Engineer: What is the target, and where does the antibody sit?

Analyst: It is a RelE/StbE family addiction module toxin from Alphaproteobacteria. The site spans a helix face and neighboring strands and loops. Every structure and outcome here is computed, not measured.

Engineer: The target sequence is: MRIRATSSAERDLVGIRRYISVDNPRAAQRVVGRIRSSAMRLVDQPEIGRPGERDGTREWVVSGLPYIIVYRVDWTRAEIVLLNVFHGAQDR

The starting Fv is: VH: EVHLQQSGPELVKPGASVKMSCKTSGYTFTDFMMHWMKQSHGKSLEWIGGIITLLDVPTYNQKFKVRATLTVGRSSSTAYMDLRSLTSEDSAVYYCVRVDEESLYAFDVWGAGTTVTVSS VL: DIVLTQSPGSLTVSLGQRATISCRASESVTGNGHTYMHWYQQKPGQSPKLLIYRASILAFGIPARFNGSGSGTDFALTINPVEADDVATYFCQQSLKLPVTFGGGTKLEIK

The two are predicted to dock like this:
């Protein structure tokens, strides 16, 4: 399976990077990098996330980080589609 | 058995600093964030901040950001909080608390607390 | 900051009766299809203990006589029946927005 981020998911990651960079630019890169590398687990385990609130979506909590990946599995195209990345205790 | 062992009580004068510790056992330290709470006698809890233990990345409540520093010793599975420029208003019990991100930031495991007393 | 207002500040009930504690948030604590409200028990001289997370889910080892309900801005913790071991202060907590905030607490006492 291949993994793809929507423009909405990419904007979320830019926002996370920007928020952290105010106080700690090196940490921003590490956090975003960790989110991306954790998302690669979905390639091997597409259904590891729990069912999301919206039909056809799933949610994956990144271990040890305060971020939730919202995604869907497109079985027809053999793709994991990242829809959003939210902070579990952060203003949207 | 998950356990958070906090350092002993501190009696200090105004203007001092304290560094308190939270040694963990019974789980993988870097799989969970560590958070710190303040509770003044007879009052509610205030969130000081949290730290991504895997990456050593802290986030602070703006109220405490100038005076608090969160760090970790990953090899010893220990979290630390350094609190500077203490006043009598800082006399409180300070808790380290493990967060459970899957419960959407419920705090599932609490240390017993470190009592800090600031007296003239 | 999201302010959590608990009522009543203290509550006295008889053994075997129902106790209900309210928590009102200054803005909705529902986001991303989830409710970010949690409840804690703190007995005298002890640290807080998680009772209920995500408004209504019992934490591990918590007896079923504890029940959480509510959505949006209005939440309740119900204890039925109240037992002697329930003498404590109870706090609500939101985790939707930073800073994380707690309610002012409700002391439960038994006649």
């Amino acid at each position: 399976m291949r993994i793809r981020a929507t423009s909405s998911a990419e904007r979320d990651l830019v926002g996370i990077r920007r928020y952290i960079s105010v106080d700690n630019p090196r940490a921003a890169q590490r956090v975003v990098g960790r989110i991306r590398s954790s998302a690669m687990r979905l390639v091997d385990q597409p259904e590891i996330g729990r069912p999301g609130e919206r039909d056809g979506t799933r949610e994956w909590v990144v271990s040890g980080l305060p971020y939730i990946i919202v995604y869907r599995v497109d079985w027809t195209r053999a793709e994991i589609v990242l829809l959003n990345v939210f902070h579990g205790a952060q203003d949207r | 058995e998950v356990h958070l062992q906090q350092s002993g009580p501190e009696l200090v004068k105004p203007g001092a600093s304290v560094k308190m510790s939270c040694k963990t056992s019974g789980y993988t330290f870097t799989d969970f964030m560590m958070h710190w709470m303040k509770q003044s006698h007879g009052k509610s809890l205030e969130w000081i901040g949290g730290i991504i233990t895997l990456l050593d990345v802290p986030t602070y409540n703006q109220k405490f950001k100038v005076r608090a520093t969160l760090t970790v010793g990953r090899s010893s599975s220990t979290a630390y909080m350094d609190l500077r420029s203490l006043t009598s208003e800082d006399s409180a019990v300070y808790y380290c608390v493990r967060v459970d991100e899957e419960s959407l930031y419920a705090f599932d495991v609490w240390g017993a607390g470190t009592t800090v007393t600031v007296s003239s | 900051d999201i302010v959590l207002t608990q009522s009543p500040g203290s509550l006295t009930v008889s053994l075997g009766q129902r106790a209900t504690i309210s928590c009102r948030a200054s803005e909705s604590v529902t986001g991303n299809g989830h409710t970010y409200m949690h409840w804690y028990q703190q007995k005298p001289g002890q640290s807080p203990k998680l009772l209920i997370y995500r408004a209504s889910i019992l934490a591990f080892g918590i007896p079923a006589r504890f029940n959480g309900s509510g959505s949006g801005t209005d939440f309740a913790l119900t204890i039925n029946p109240v037992e002697a071991d329930d003498v404590a202060t109870y706090f609500c907590q939101q985790s939707l927005k930073l800073p994380v905030t707690f309610g002012g607490g409700t002391k439960l006492e038994i006649k």

Numbering runs sequentially along each chain. Binder residues carry HC (heavy) or LC (light); the rest are the target's. Could HC F32N, I52F and L54I tighten the hold?

Analyst: No, the predicted hold is looser, with no reliable pose. In the parent, our best design so far, HC Phe32 grazes Gly64, HC Ile52 packs against Leu65 and Pro66, and HC Leu54 against Arg34. A bulky ring may crowd the Leu65 patch, but no substitution is isolated.

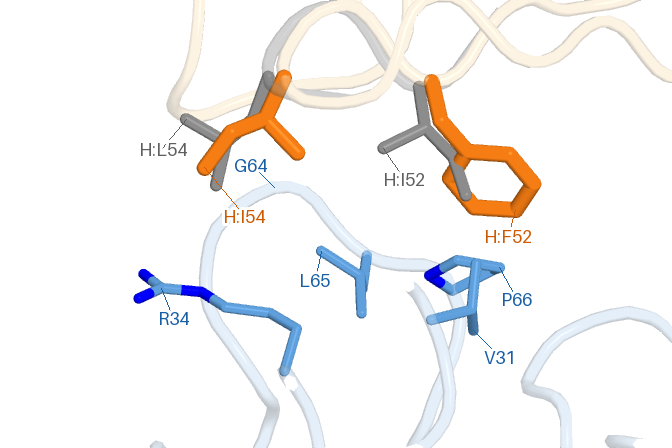
HC I52F and L54I overlaid on the parent's pose near Arg34, Leu65 and Pro66, with old side chains gray, new ones orange and target residues blue. Throughout, dashed lines are the polar contacts of just the one model drawn; the description keeps to bonds found in a majority of the models.

Engineer: Which way do HC D56Q, HC V57Q and LC G33H shift affinity?

Analyst: Downward, the prediction says, and the placement becomes uncertain. HC Asp56 and LC Gly33 only brush Arg30 and Glu53, respectively. HC Val57 rests on Ala27 and Val31, a nonpolar surface that probably suits glutamine poorly.

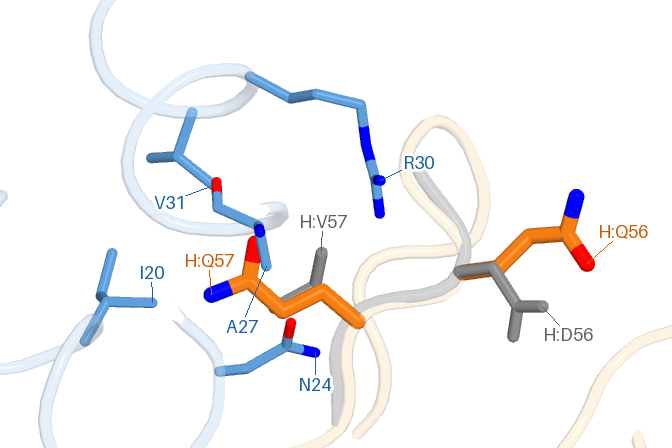
HC V57Q and D56Q overlaid on the parent's pose near Ala27, Arg30 and Val31.

Engineer: Does a variant with LC G33D, H34E and L96Q bind more tightly or more loosely?

Analyst: More loosely, as modelled, without a dependable pose. The parent's LC His34 hydrogen-bonds to Glu59, and LC Leu96 pairs backbones with Gln90. Two new acids near Glu53 and Glu59 plausibly bring repulsion.

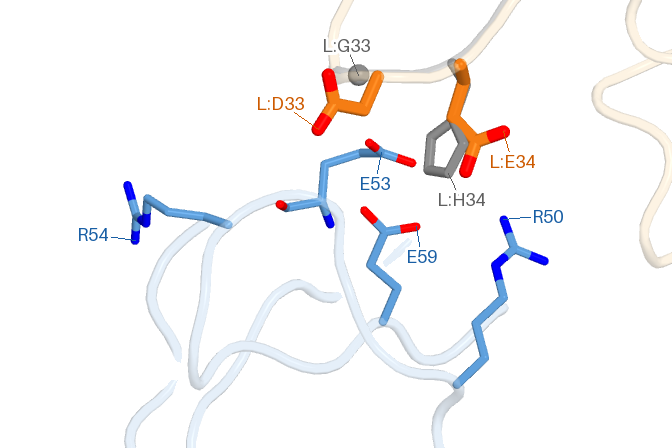
LC H34E and G33D overlaid on the parent's pose near Glu53 and Glu59.

Engineer: Does the variant with HC L104P, LC A55N and LC I57D retain less affinity?

Analyst: No, it is predicted to hold much more, and becomes the parent. HC Leu104 only skims Arg50 and Ile68, whereas proline nestles against Val61, Ile68 and Gly88. HC Tyr105 also gains packing on His87, and LC Arg54 on Arg50. Neither substituted LC position makes steady contact. Proline may brace the loop in a fitting shape, though the three share the credit.

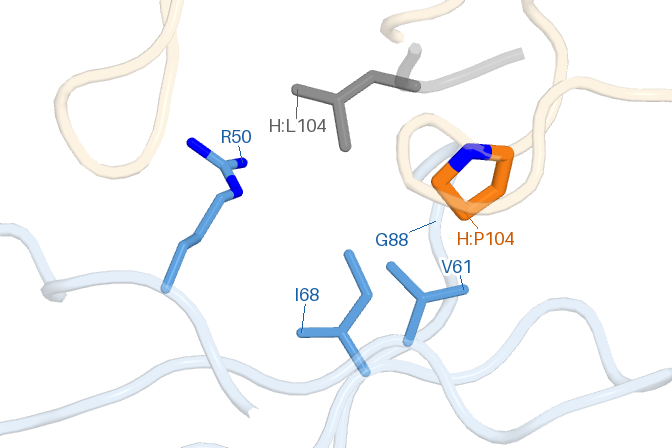
HC L104P beside Arg50, Val61, Ile68 and Gly88.

Engineer: Could HC P104L, LC H34N and LC L98F strengthen the grip?

Analyst: No, the computed grip is far weaker, and no convincing pose emerges. The variant gives up the proline while altering LC His34, which bonds to Glu59, and LC Leu98, which lies against Ala89 and Asp91. Any of these could matter.

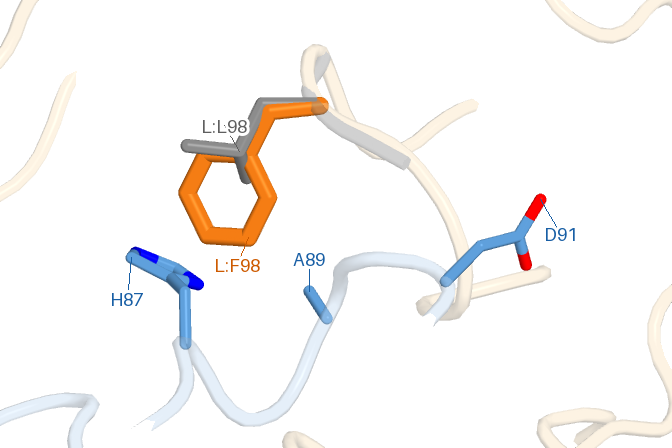
LC L98F with His87, Ala89 and Asp91.

Engineer: Where does HC L55R move affinity?

Analyst: Steeply downward in the prediction, leaving no trustworthy pose. HC Leu55 packs against Arg30, Val31 and Arg34, with a backbone hydrogen bond to Arg30. Arginine probably spoils that nonpolar fit and repels both target arginines.

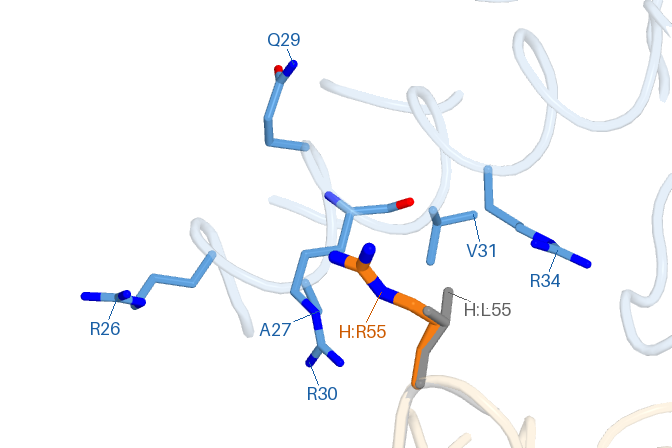
HC L55R overlaid on the parent's pose near Arg30, Val31 and Arg34.

Engineer: Is binding tighter or looser with HC L54Y, HC Y105P and LC L98I?

Analyst: Far looser, by prediction, with the pose unresolved. Besides altering contacts with Arg34 and Ala89, this removes the HC Tyr105 ring that covers Pro66, His87, Gly88 and Ala89. Proline is unlikely to span that surface.

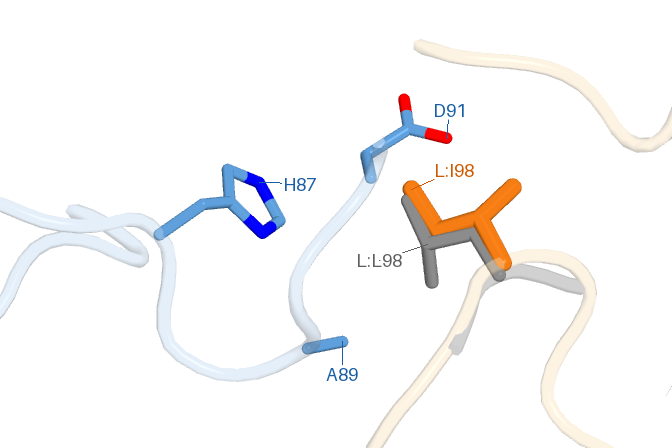
LC L98I overlaid on the parent's pose near His87, Ala89 and Asp91.

Engineer: Does HC Y105F cost affinity?

Analyst: No, predicted affinity is about the same, so the parent stays. Phenylalanine covers the same residues, suggesting the hydroxyl is dispensable. LC Lys97 also picks up packing on Asp91.

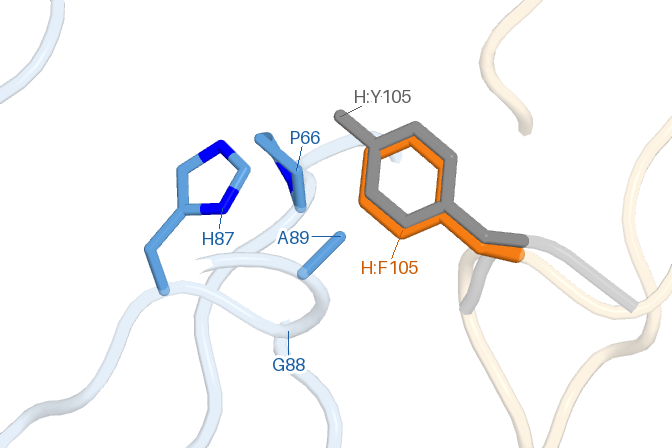
HC Y105F against Pro66, His87, Gly88 and Ala89.

Engineer: Could HC V57L, LC H34S and LC K97F give a firmer hold?

Analyst: No, the modelled hold is far looser. HC Leu57 keeps Ala27 but loses Val31, and LC Ser34 drops the Glu59 hydrogen bond. LC Phe97 trades a backbone bond with Ala89 for packing on Gln90 and Arg92. Despite new LC contacts elsewhere, the helix grip frays: HC Leu55 loses its Arg30 bond and Arg34 packing, and HC Lys65 its Asp23 salt bridge.

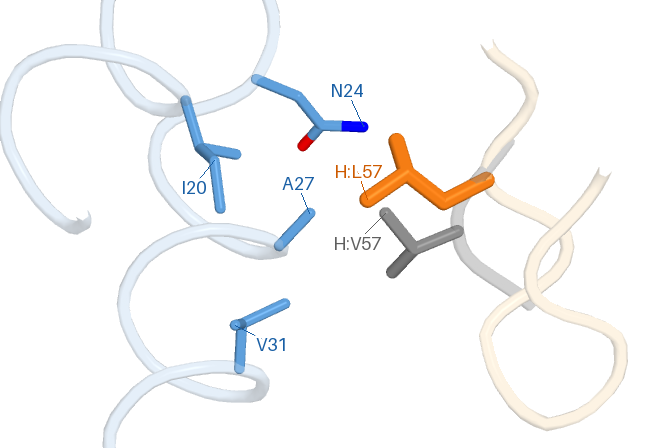
HC V57L near Ala27 and Val31.

Engineer: Which direction does affinity take with HC D100S, LC V29A and LC T30S?

Analyst: Upward, the prediction says, making this the new parent. None of these positions touches the target steadily, before or after. LC His34 gains packing on Glu53 and LC Lys97 a salt bridge with Asp91, so the effect may be indirect, through loop shape.

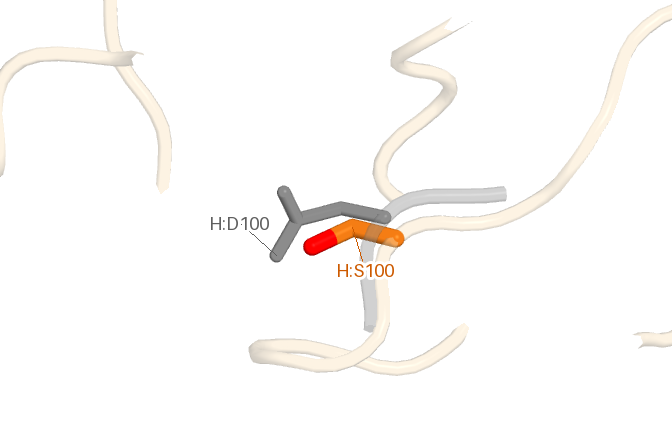
HC D100S, with no target residue close enough to draw.

Engineer: Do HC P58I, LC H34Y and LC S95Y tighten or loosen binding?

Analyst: They are predicted to loosen it greatly. LC Tyr34 preserves the Glu53 and Glu59 contacts, LC Tyr95 presses on Gly88 where serine only grazed, and HC position 58 stays clear of the target. Some contacts appear elsewhere, but the HC Leu55 bond to Arg30, the LC Lys97 salt bridge and LC Leu98 packing on His87 disappear. The added bulk may displace the binder.

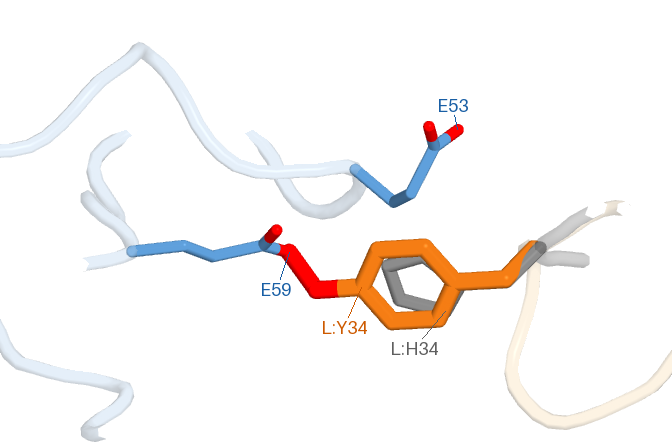
LC H34Y beside Glu53 and Glu59.

Engineer: Does HC E101D retain less affinity?

Analyst: No, computed affinity is essentially unchanged, and the parent stays. Either acid merely brushes Val61. The LC Lys97 salt bridge with Asp91 vanishes, apparently at little cost.

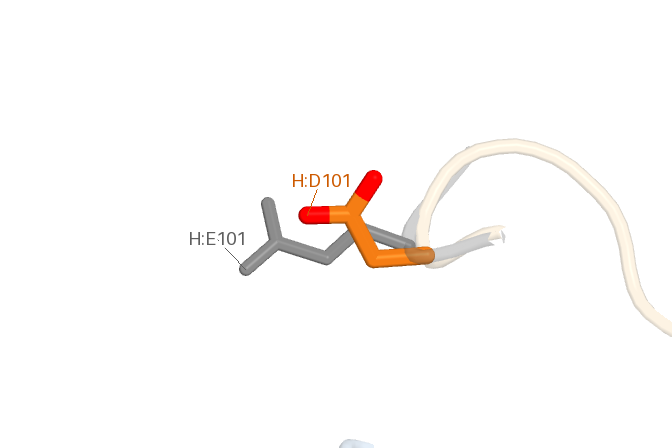
HC E101D, with no target residue near enough to show.

Engineer: Could HC Y105F tighten this parent's hold?

Analyst: Yes, the predicted hold is tighter, and the substitution carries forward. The ring's partners are unchanged, while LC His34 loses its Glu53 packing and LC Lys97 its salt bridge, so contacts do not explain the gain. Since this substitution was neutral earlier, the benefit may depend on background.

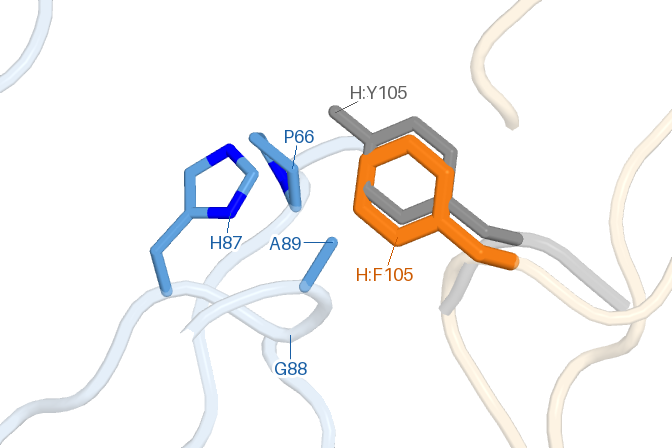
HC Y105F alongside Pro66, His87, Gly88 and Ala89.

Engineer: How do HC L54I, LC S95G and LC L96F shift affinity?

Analyst: Downward, as computed. HC Ile54 still meets Arg34, and LC Gly95 gives up only a glancing touch on Gln90. LC Phe96 keeps the backbone bond with Gln90 but loses leucine's bond and packing with Asp91, a plausible cause.

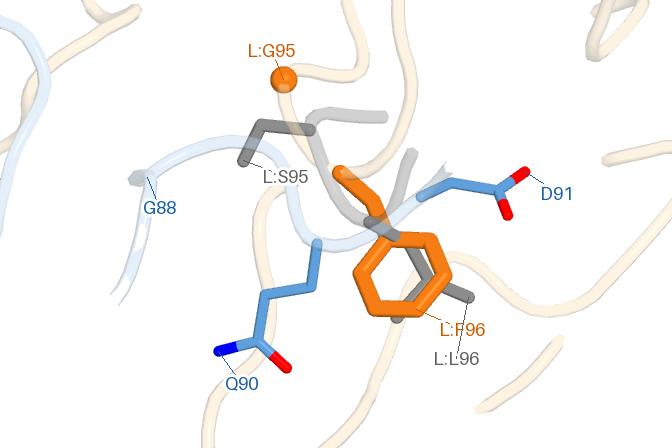
LC L96F and S95G near Gly88, Gln90 and Asp91.

Engineer: Does LC S30K bind more tightly or more loosely?

Analyst: Neither; it is predicted to bind about as well, and is not kept. In this parent, LC Ser30 hydrogen-bonds to Asp91 through both backbone and side chain. Lysine keeps the backbone bond and packs there without a salt bridge, while LC Gly31 adds a backbone bond, perhaps compensating.

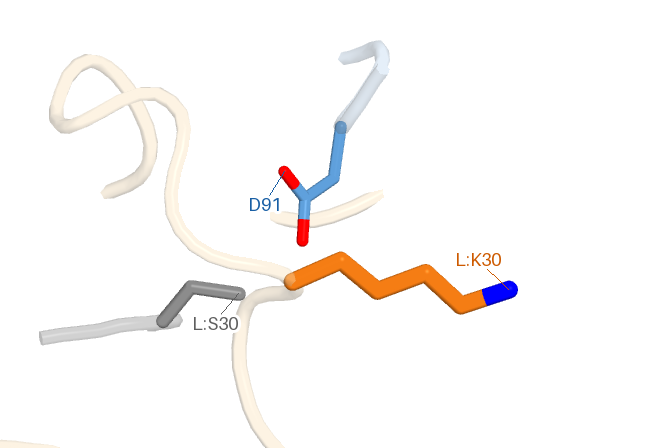
LC S30K next to Asp91.

Engineer: Do HC S103G, P104V and F105N leave less affinity?

Analyst: Yes, far less is predicted, with no credible pose. HC Ser103 only grazes Val61, but HC Pro104 and Phe105 supply broad packing. A floppier loop without its aromatic ring probably cannot replace that.

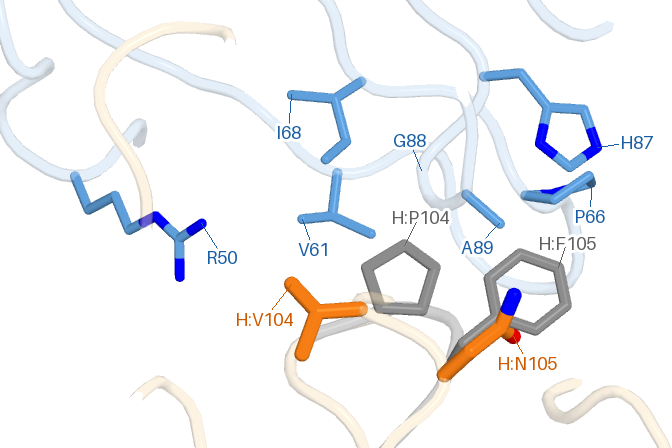
HC P104V and F105N near Val61, Pro66, Ile68 and His87.

Engineer: Which design is best overall?

Analyst: The one with HC D100S, L104P and Y105F plus LC V29A, T30S, A55N and I57D. It has a confidently modelled interface and far stronger predicted binding than the start: VH: EVHLQQSGPELVKPGASVKMSCKTSGYTFTDFMMHWMKQSHGKSLEWIGGIITLLDVPTYNQKFKVRATLTVGRSSSTAYMDLRSLTSEDSAVYYCVRVSEESPFAFDVWGAGTTVTVSS VL: DIVLTQSPGSLTVSLGQRATISCRASESASGNGHTYMHWYQQKPGQSPKLLIYRNSDLAFGIPARFNGSGSGTDFALTINPVEADDVATYFCQQSLKLPVTFGGGTKLEIK

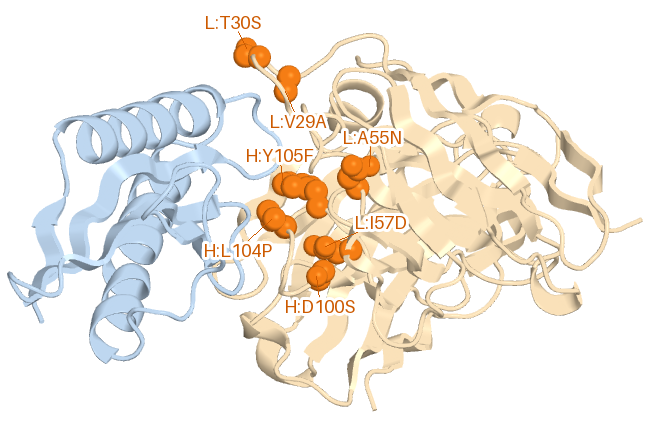
The final complex, target pale blue and binder pale orange, with side chains that differ from the start as orange spheres.

Engineer: What does this target want from a binder?

Analyst: The predictions favor proline at HC 104 against Val61, Pro66, Ile68 and Gly88, and an aromatic ring at HC 105 reaching His87 and Ala89. They favor nonpolar side chains elsewhere too: HC Met33 and Ile52 on Leu65 and Pro66, and HC Leu54, Leu55 and Val57 along the helix. LC Leu96 and Leu98, with LC Ser30, hold the stretch from His87 to Asp91. At the edges, the final model pairs HC Glu102 and LC Asp57 with Arg50, and HC Lys65 with Asp23.

The clearest thing to avoid is arginine at HC 55. Acids facing Glu53 and Glu59, polar replacements on nonpolar patches and extra bulk at LC 95 to 98 also look unfavorable, though that evidence comes only from combined substitutions.